Mutations at the interface of an antibody Fv with a plant U-box domain

The target is the U-box domain of U-box domain-containing protein 34 from Arabidopsis thaliana.

Target sequence, whose residues carry no prefix: RAPSHYFCPILREIMEEPEIAADGFTYERKAILAWLEKHNISPVTRQKLDHFKLTPNHTLRSAIRDWKSRVRFS

Starting Fv, with heavy (H:) and light (L:) chains each numbered sequentially: VH: QVQLVQSGAEVKKPGASVKVSCKAFGYSLTFYLVHWVRQAPGQGLEWVGWINFEFGYKNYAQKFQGRVTMTRDTSISTAYMELSRLRSDDTAVYYCARMLIGQLYMDIWGQGTMVTVSS VL: DIQMTQSPSSVSASVGDRVTIACRASESIYNFLNWYQQRPGKAPQLLIYAASSLQSGVPSRFSGSGSGTDFTLTINSLQPEDFATYYCQQAGGRTSTFGGGTKLEIK

Co-folded model of the target and the binder:
């Protein structure tokens, strides 16, 4: 089974485009963008976000891709 | 006083549908998944599924795919579970429970709704 | 779906006894295992989350341990109010699964 940190906290789906928000948590890009259209607080901590900049989590995306390739071939 | 209050008991015939409601009092469900869990008389807990309250995304247990629909009305802080094509083995108490986004456990449960399916 | 096997299905014990309940997952769930207590006629209540973390207000006589596939709930000094059914639950992914339950009867 996939590690829990591969799952978006909002969707509870394995992420395709993981993005780091100002709260330090990683989310599926489409989900966190939809959240930030309505809210200025963290989905997880419920505290106000310092900014709305999202940064791709390249390391996590690579880990998820590698895990998916192993599952398909085992 | 955080509460989840569910709709009242239902008696249904086989083939009918039932819709159970679960309303939050004193707070918003914006930050929560709402889970549904059932328990047949004398039996254990069986997970039915969850709905993300803010966005309406859902996941159902495989057993219920095609028969269950989970919805919500954000304006009245209420989640719903509808189960169709009822059978006698759907007789159970149906609970709703909340799970904070980013956490992996259900901290507050509704009081349960008894659904009886009798021929 | 992940299968959760709970044992024993029932246990009878005296006040003051130490009781151990086991839960096994069909595949690794890391530490994403919760324990719930359900008193007769009541909704379940969370006891332990993340395998070993006590929920606020839960007495310290309750403890949880394990990781991966094998987990244990322990009650170190059984009290009369501990008469209930106990369920483990996996919650680390898209779906969730409960164990079959362990009914604890007080002699």
């Amino acid at each position: 089974r996939a590690p829990s940190h591969y799952f978006c906290p909002i969707l509870r789906e394995i992420m395709e485009e993981p993005e780091i928000a100002a709260d330090g948590f990683t989310y599926e890009r489409k989900a966190i963008l939809a959240w930030l259209e309505k809210h200025n607080i963290s989905p997880v901590t419920r505290q106000k976000l310092d900014h709305f900049k999202l940064t791709p989590n390249h390391t996590l995306r690579s880990a998820i891709r590698d895990w998916k390739s192993r599952v398909r071939f085992s | 006083q955080v509460q989840l209050v569910q709709s009242g008991a239902e008696v249904k015939k086989p083939g009918a549908s039932v819709k159970v409601s679960c309303k939050a009092f004193g707070y918003s469900l914006t930050f929560y998944l709402v889970h549904w869990v059932r328990q047949a008389p004398g039996q254990g807990l069986e997970w039915v599924g969850w709905i993300n309250f803010e966005f309406g995304y859902k996941n159902y247990a495989q057993k219920f795919q095609g028969r269950v629909t989970m919805t919500r009305d954000t304006s009245i802080s209420t989640a719903y579970m509808e189960l169709s094509r009822l059978r006698s083995d759907d007789t159970a108490v149906y609970y709703c429970a909340r799970m904070l986004i980013g956490q992996l456990y259900m901290d507050i449960w509704g009081q349960g709704t008894m659904v009886t399916v009798s021929s | 779906d992940i299968q959760m096997t709970q044992s024993p299905s029932s246990v009878s014990a005296s006040v003051g006894d130490r009781v151990t309940i086991a839960c096994r997952a069909s595949e690794s769930i890391y530490n994403f295992l919760n324990w719930y207590q359900q008193r007769p006629g009541k909704a379940p209540q969370l006891l332990i989350y993340a395998a070993s973390s006590l929920q606020s207000g839960v007495p310290s006589r309750f403890s949880g341990s394990g990781s991966g596939t094998d987990f244990t709930l322990t009650i170190n000094s059984l009290q009369p109010e501990d008469f209930a059914t106990y369920y483990c639950q996996q919650a680390g992914g898209r779906t969730s699964t409960f164990g079959g339950g362990t009914k604890l009867e007080i002699k």

All structures and effects on binding described here are computed, not measured.

The first candidate carries H:Phe55→Thr and H:Tyr57→Gln, both in CDR-H2. In the starting design, H:Phe55 rests against Ile10, Ala34 and Trp35 of the target, and H:Tyr57 against Leu11. With these mutations, the binder is predicted to bind less tightly. No reliable pose emerges, but the two smaller, polar side chains probably cover this hydrophobic surface poorly. The starting design remains the template, the best design so far, from which the next candidate is made.

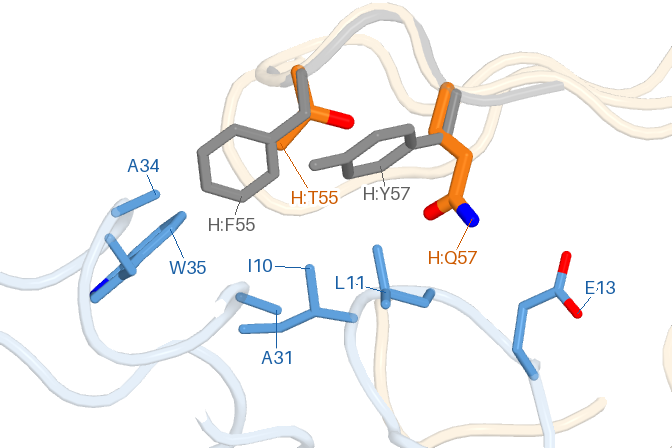
H:Phe55→Thr and H:Tyr57→Gln overlaid on the template's pose near Ile10, Leu11, Ala34 and Trp35, with old side chains gray, new ones orange and target residues blue. In every panel, a dashed line is a polar contact in that particular model; a bond that most other predictions lack is treated as absent in the text.

The second candidate pairs H:Phe31→Met in CDR-H1 with L:Gly93→Asn in CDR-L3. The phenylalanine lies among Trp35, Ile41, Pro43 and Arg46, while the glycine backbone hydrogen-bonds to Arg12. Relative to the template, the pair is predicted to disfavor complex formation, and it is set aside. The new side chains cannot be placed with confidence. A flexible methionine may fill the site less well than a flat ring, although either mutation could be responsible.

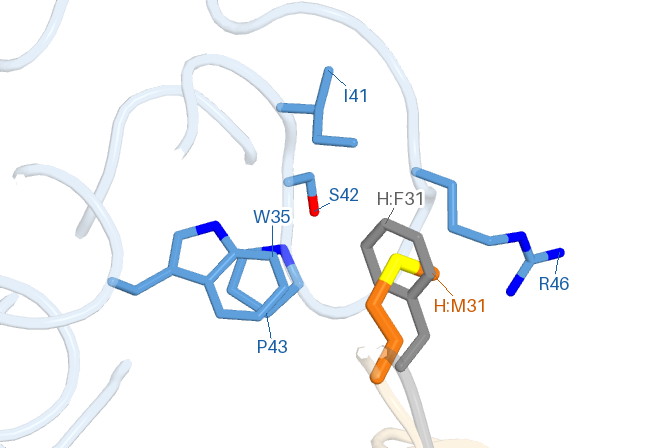
H:Phe31→Met overlaid on the template's pose among Trp35, Ile41, Pro43 and Arg46.

Next come H:Thr30→Leu, at a CDR-H1 position touching Trp35, and L:Arg94→His, at a CDR-L3 position that forms a salt bridge with Glu13. This candidate is computed to be affinity-lowering and is not kept. Its binding geometry is uncertain, so the contacts offer no explanation and the two effects cannot be separated.

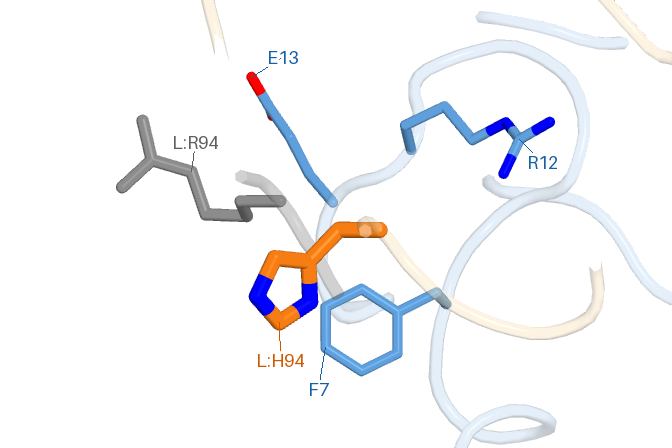
L:Arg94→His with target residues Phe7, Arg12 and Glu13.

The fourth candidate combines H:Phe31→Leu with H:Ile101→Trp in CDR-H3. Both original residues touch Pro43; the isoleucine also meets Ile10, and the phenylalanine Trp35, Ile41 and Arg46. What these mutations do to the binder is lower its predicted affinity, so the template stands. Without a dependable pose the reason is conjectural: leucine may leave part of the ring's space empty, or tryptophan may be too bulky beside it.

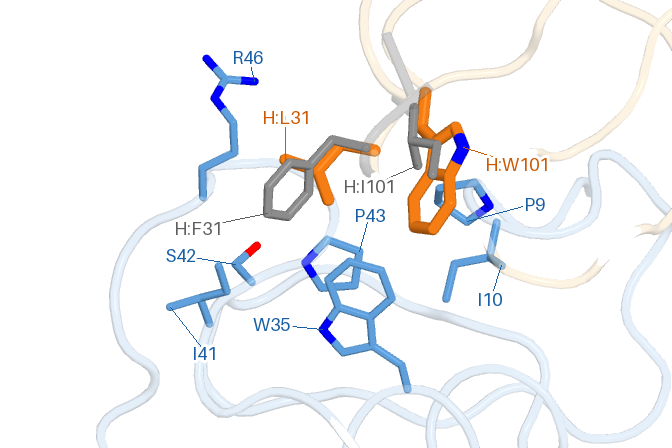
H:Ile101→Trp and H:Phe31→Leu overlaid on the template's pose near Ile10, Trp35, Pro43 and Arg46.

The single mutation H:Leu104→Asp alters a CDR-H3 residue that only grazes Arg12. Introduced into the template, it is a predicted improvement for binding and is carried forward. The aspartate forms a salt bridge with Arg12, and the backbone of neighboring H:Gln103 gains a hydrogen bond to the same residue. Arg12 is flanked by largely nonpolar binder side chains, including H:Leu33 and H:Trp50, so the benefit plausibly comes from giving its guanidinium group a polar partner.

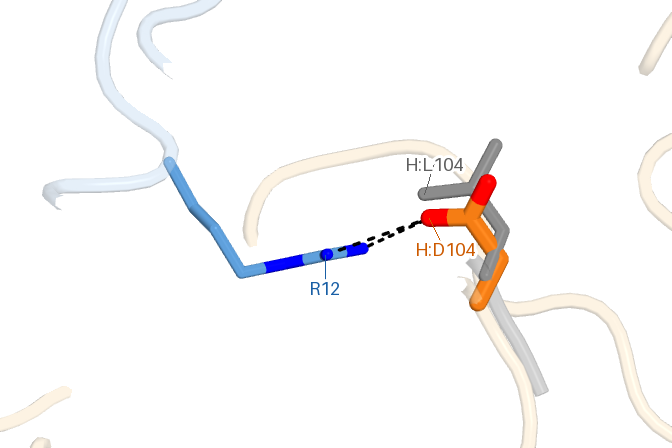
H:Leu104→Asp beside target Arg12.

The sixth candidate carries H:Leu33→Tyr in CDR-H1, where the leucine lies against Arg12. With the binder so modified, its computed affinity rises, and this candidate becomes the template. The tyrosine keeps the contact with Arg12 and adds hydrogen bonds to the backbone of Pro9 and Ile10. Its advantage seems to be that it does two jobs, the ring supporting the arginine while the hydroxyl reaches main-chain groups that a loop leaves available.

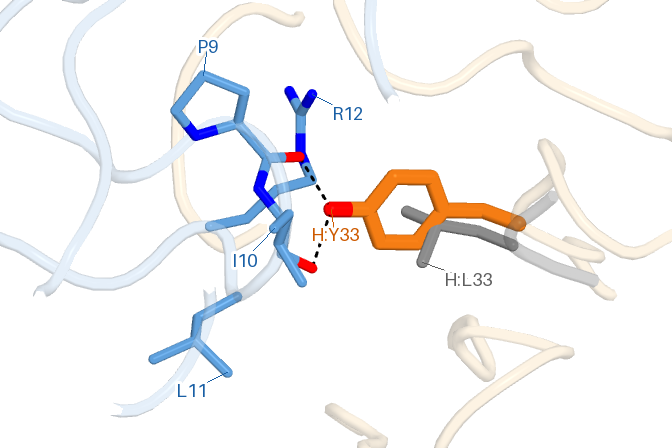
H:Leu33→Tyr with target residues Pro9, Ile10, Leu11 and Arg12.

H:Phe55→Tyr adds a hydroxyl to the CDR-H2 ring that contacts Ile10, Ala34 and Trp35. With this mutation alone, the binder is predicted to bind far less tightly, and phenylalanine is retained. No trustworthy pose is obtained. A reasonable inference is that this patch, formed partly by a target helix, has neither room nor a partner for the hydroxyl. Burying a polar group is costly unless new hydrogen bonds replace those it made with water.

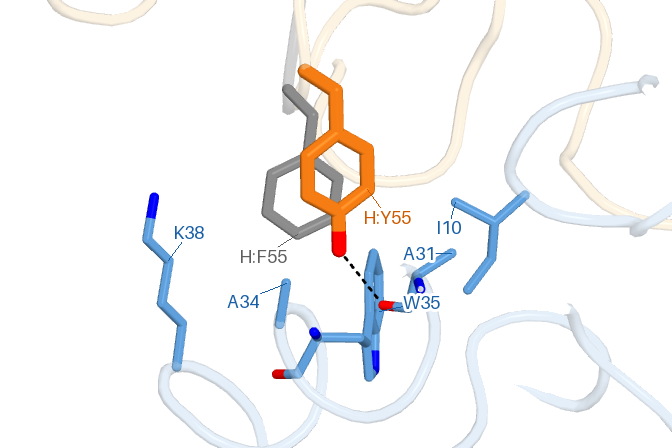
H:Phe55→Tyr with target residues Ile10, Ala31, Ala34, Trp35 and Lys38.

The eighth candidate joins H:Phe55→Asp, at the same hydrophobic contact, to L:Gly93→Pro, at the backbone hydrogen bond to Arg12. Relative to the template, the pair is expected to disfavor complex formation strongly, and it is dropped. The geometry is again unresolved, and both mutations are suspect. Aspartate would bring a charge to a nonpolar surface, while proline removes a backbone NH and restricts the shape of CDR-L3.

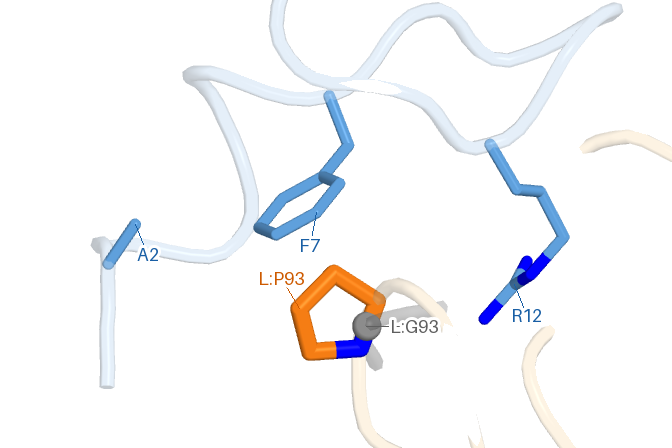
L:Gly93→Pro overlaid on the template's pose near Ala2, Phe7 and Arg12.

Two glycines change in the next candidate, through H:Gly102→Leu in CDR-H3 and L:Gly93→Trp. The first makes only faint contact with Pro9 and Val44, and the second hydrogen-bonds to Arg12. The candidate is predicted to be strongly affinity-lowering and is not kept. Both new side chains do find contacts, the leucine with Pro9, Phe25 and Val44, and the tryptophan with Phe7 and Arg12 while preserving the backbone bond. However, the H:Asp104 salt bridge to Arg12 disappears, as do the contact of H:Ile101 with Pro43 and a hydrogen bond from L:Glu27 to the Arg1 backbone. The added bulk appears to displace interactions worth more than those it creates.

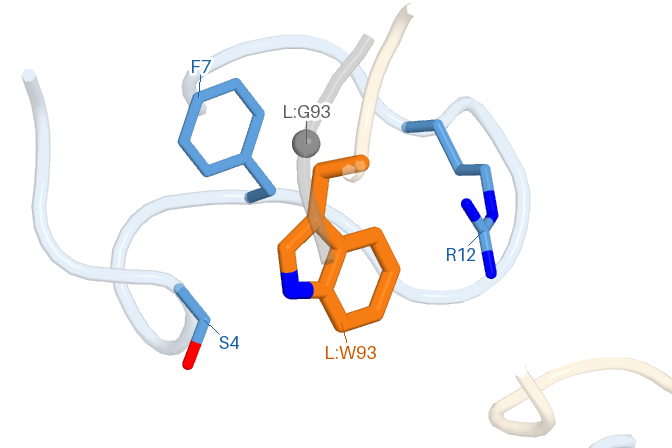
L:Gly93→Trp with target residues Ser4, Phe7 and Arg12.

The tenth candidate carries H:Asn52→Leu in CDR-H2 and H:Met99→Asp in CDR-H3. The asparagine hydrogen-bonds to the Ile10 backbone, and the methionine lies against Arg12. Their joint effect is to raise predicted affinity, and both mutations enter the template. H:Leu52 now makes nonpolar contact with Ile10, and H:Asp99 forms a salt bridge with Arg12. Hydrogen bonds appear between H:Tyr33 and Arg12 and between the H:Ile101 backbone and Arg46. In exchange, H:Ile101 leaves Pro9, and the backbones of H:Gln103 and L:Gly93 release Arg12. The gain could reflect the hydrophobic contact, the charge pair or both.

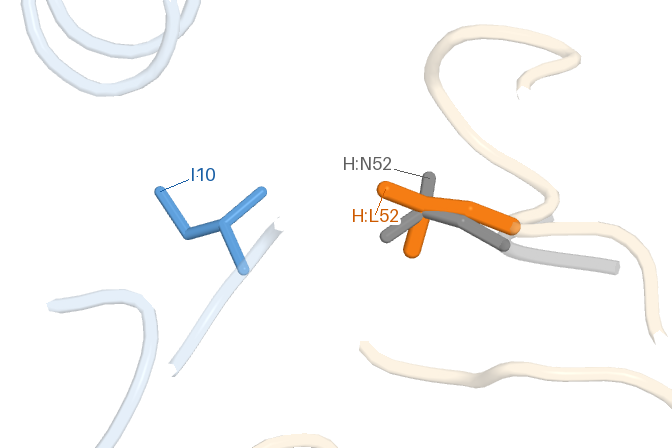
H:Asn52→Leu beside target Ile10.

The following candidate combines the reversion H:Asp99→Met with L:Arg94→Ala. Each outgoing residue forms a salt bridge, the aspartate with Arg12 and the arginine with Glu13. Through these mutations the binder's modelled affinity rises, and both are carried forward. H:Met99 again rests on Arg12, while L:Ala94 only brushes Phe7 and Arg12. The backbone bonds of H:Gln103 and L:Gly93 to Arg12 return, framework residue L:Ile2 meets Arg1, and the hydrogen bonds just gained by H:Tyr33 and H:Ile101 are lost. Neither salt bridge is therefore indispensable in the model. A small residue at light-chain position 94 may let CDR-L3 settle against the target in a way histidine does not, although neither replacement is tested alone.

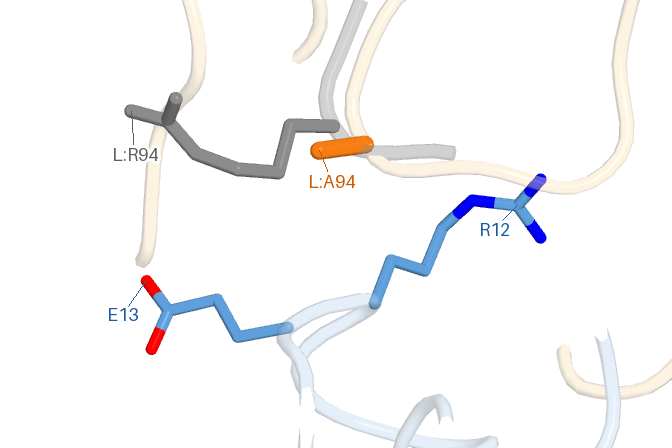
L:Arg94→Ala with target residues Arg12 and Glu13.

The twelfth candidate carries H:Phe55→Leu and, in CDR-L1, L:Phe32→Leu. In the current template the first ring touches Ala34 and Trp35, and the second Ser4. Introduced together, the mutations are an expected improvement for binding and define a new template. H:Leu55 keeps both helix contacts, whereas L:Leu32 scarcely reaches Ser4. Elsewhere in CDR-H2, H:Trp50 gains contact with Leu11, H:Tyr57 meets Ala31 and the H:Glu54 backbone hydrogen-bonds to Lys38, though H:Leu52 parts from Ile10. Unlike threonine, tyrosine or aspartate, leucine is wholly nonpolar, and its compactness may let this loop seat more closely. A contribution from the light-chain mutation cannot be excluded.

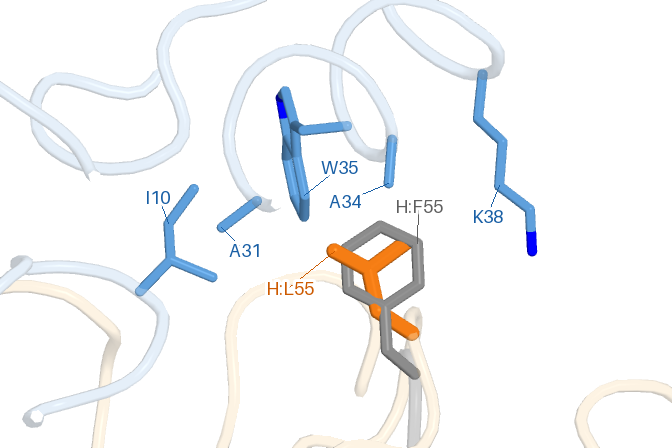
H:Phe55→Leu with target residues Ile10, Ala31, Ala34, Trp35 and Lys38.

H:Thr30→Ile is next paired with H:Asp104→Asn. The threonine now lies at the edge of contact with Trp35 and His39, and the aspartate holds its salt bridge to Arg12. With these mutations, the binder is predicted to bind about as tightly, and the template is unchanged. H:Ile30 rests against Trp35 and His39, while H:Asn104 hydrogen-bonds to Arg12. The L:Ala91 backbone also gains a bond to Arg12, and L:Ile2 loses Arg1. Either a neutral polar partner suffices for the arginine, or the added packing offsets the lost charge.

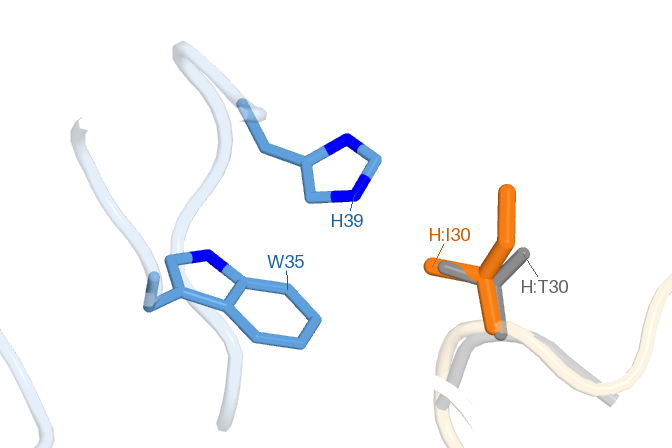
H:Thr30→Ile with target residues Trp35 and His39.

L:Ser28→Asp changes a CDR-L1 residue that is in marginal contact with Arg1. Relative to the template, it is predicted to leave complex formation essentially unaffected, and it is not adopted. The aspartate is just as marginal and forms no salt bridge, which suggests that an opposite charge at the periphery adds little unless it is placed to pair.

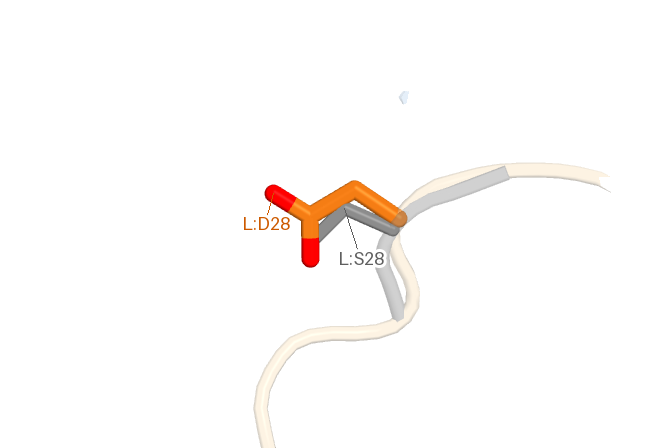
L:Ser28→Asp, with no target residue near enough to be drawn.

H:Leu100→Ser alters a CDR-H3 residue that leans on Arg46. This candidate is computed to be roughly affinity-preserving, and the leucine stays. The serine hydrogen-bonds to Arg46, apparently an even trade, since arginine offers both an aliphatic stem for packing and a polar tip for hydrogen bonding.

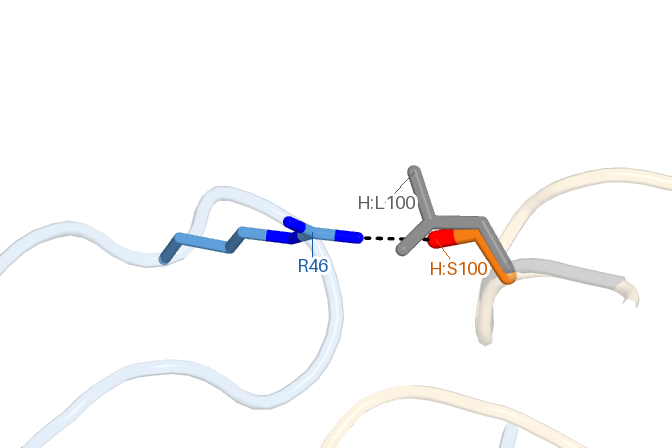
H:Leu100→Ser beside target Arg46.

The best design overall is the twelfth candidate, which has a confidently modelled interface and is predicted to bind far better than the starting Fv. It carries H:Leu33→Tyr, H:Asn52→Leu, H:Phe55→Leu, H:Leu104→Asp, L:Phe32→Leu and L:Arg94→Ala.

Final sequence: VH: QVQLVQSGAEVKKPGASVKVSCKAFGYSLTFYYVHWVRQAPGQGLEWVGWILFELGYKNYAQKFQGRVTMTRDTSISTAYMELSRLRSDDTAVYYCARMLIGQDYMDIWGQGTMVTVSS VL: DIQMTQSPSSVSASVGDRVTIACRASESIYNLLNWYQQRPGKAPQLLIYAASSLQSGVPSRFSGSGSGTDFTLTINSLQPEDFATYYCQQAGGATSTFGGGTKLEIK

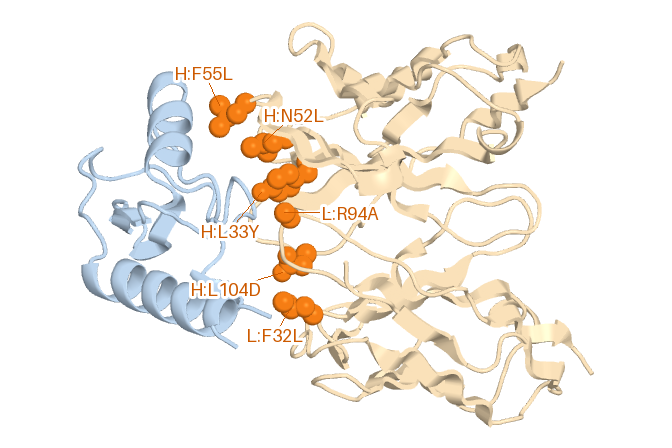
The whole final complex, with the target pale blue, the binder pale orange and side chains that differ from the start as orange spheres.

The predictions favor a binder that surrounds Arg12 and engages its loop. The clearest evidence, from single mutations, supports tyrosine at H:33 to reach the backbone of Pro9 and Ile10, and a polar partner for Arg12 at H:104, aspartate or possibly asparagine. H:Trp50 and H:Met99 flank the arginine, and the backbones of H:Gln103, L:Gly93 and L:Ala94 hydrogen-bond to it. Nearby, L:Tyr30 covers Arg1, Ala2 and Pro3.

Around Trp35, the predictions favor well-fitted hydrophobic side chains. H:55 is best served by a nonpolar residue, leucine or phenylalanine, and even an added hydroxyl is heavily penalized. H:Phe31, H:Tyr57 and H:Ile101 appear worth keeping, as do the glycines at H:102 and L:93, although that evidence comes from paired mutations. L:28 and H:100 each tolerate the substitution tried, and the salt bridge to Glu13 is dispensable. The changes to avoid, on these predictions, are polar or charged groups against the patch formed by Ala34 and Trp35, and added bulk in the CDR3 loops that disturbs the bonds to Arg12.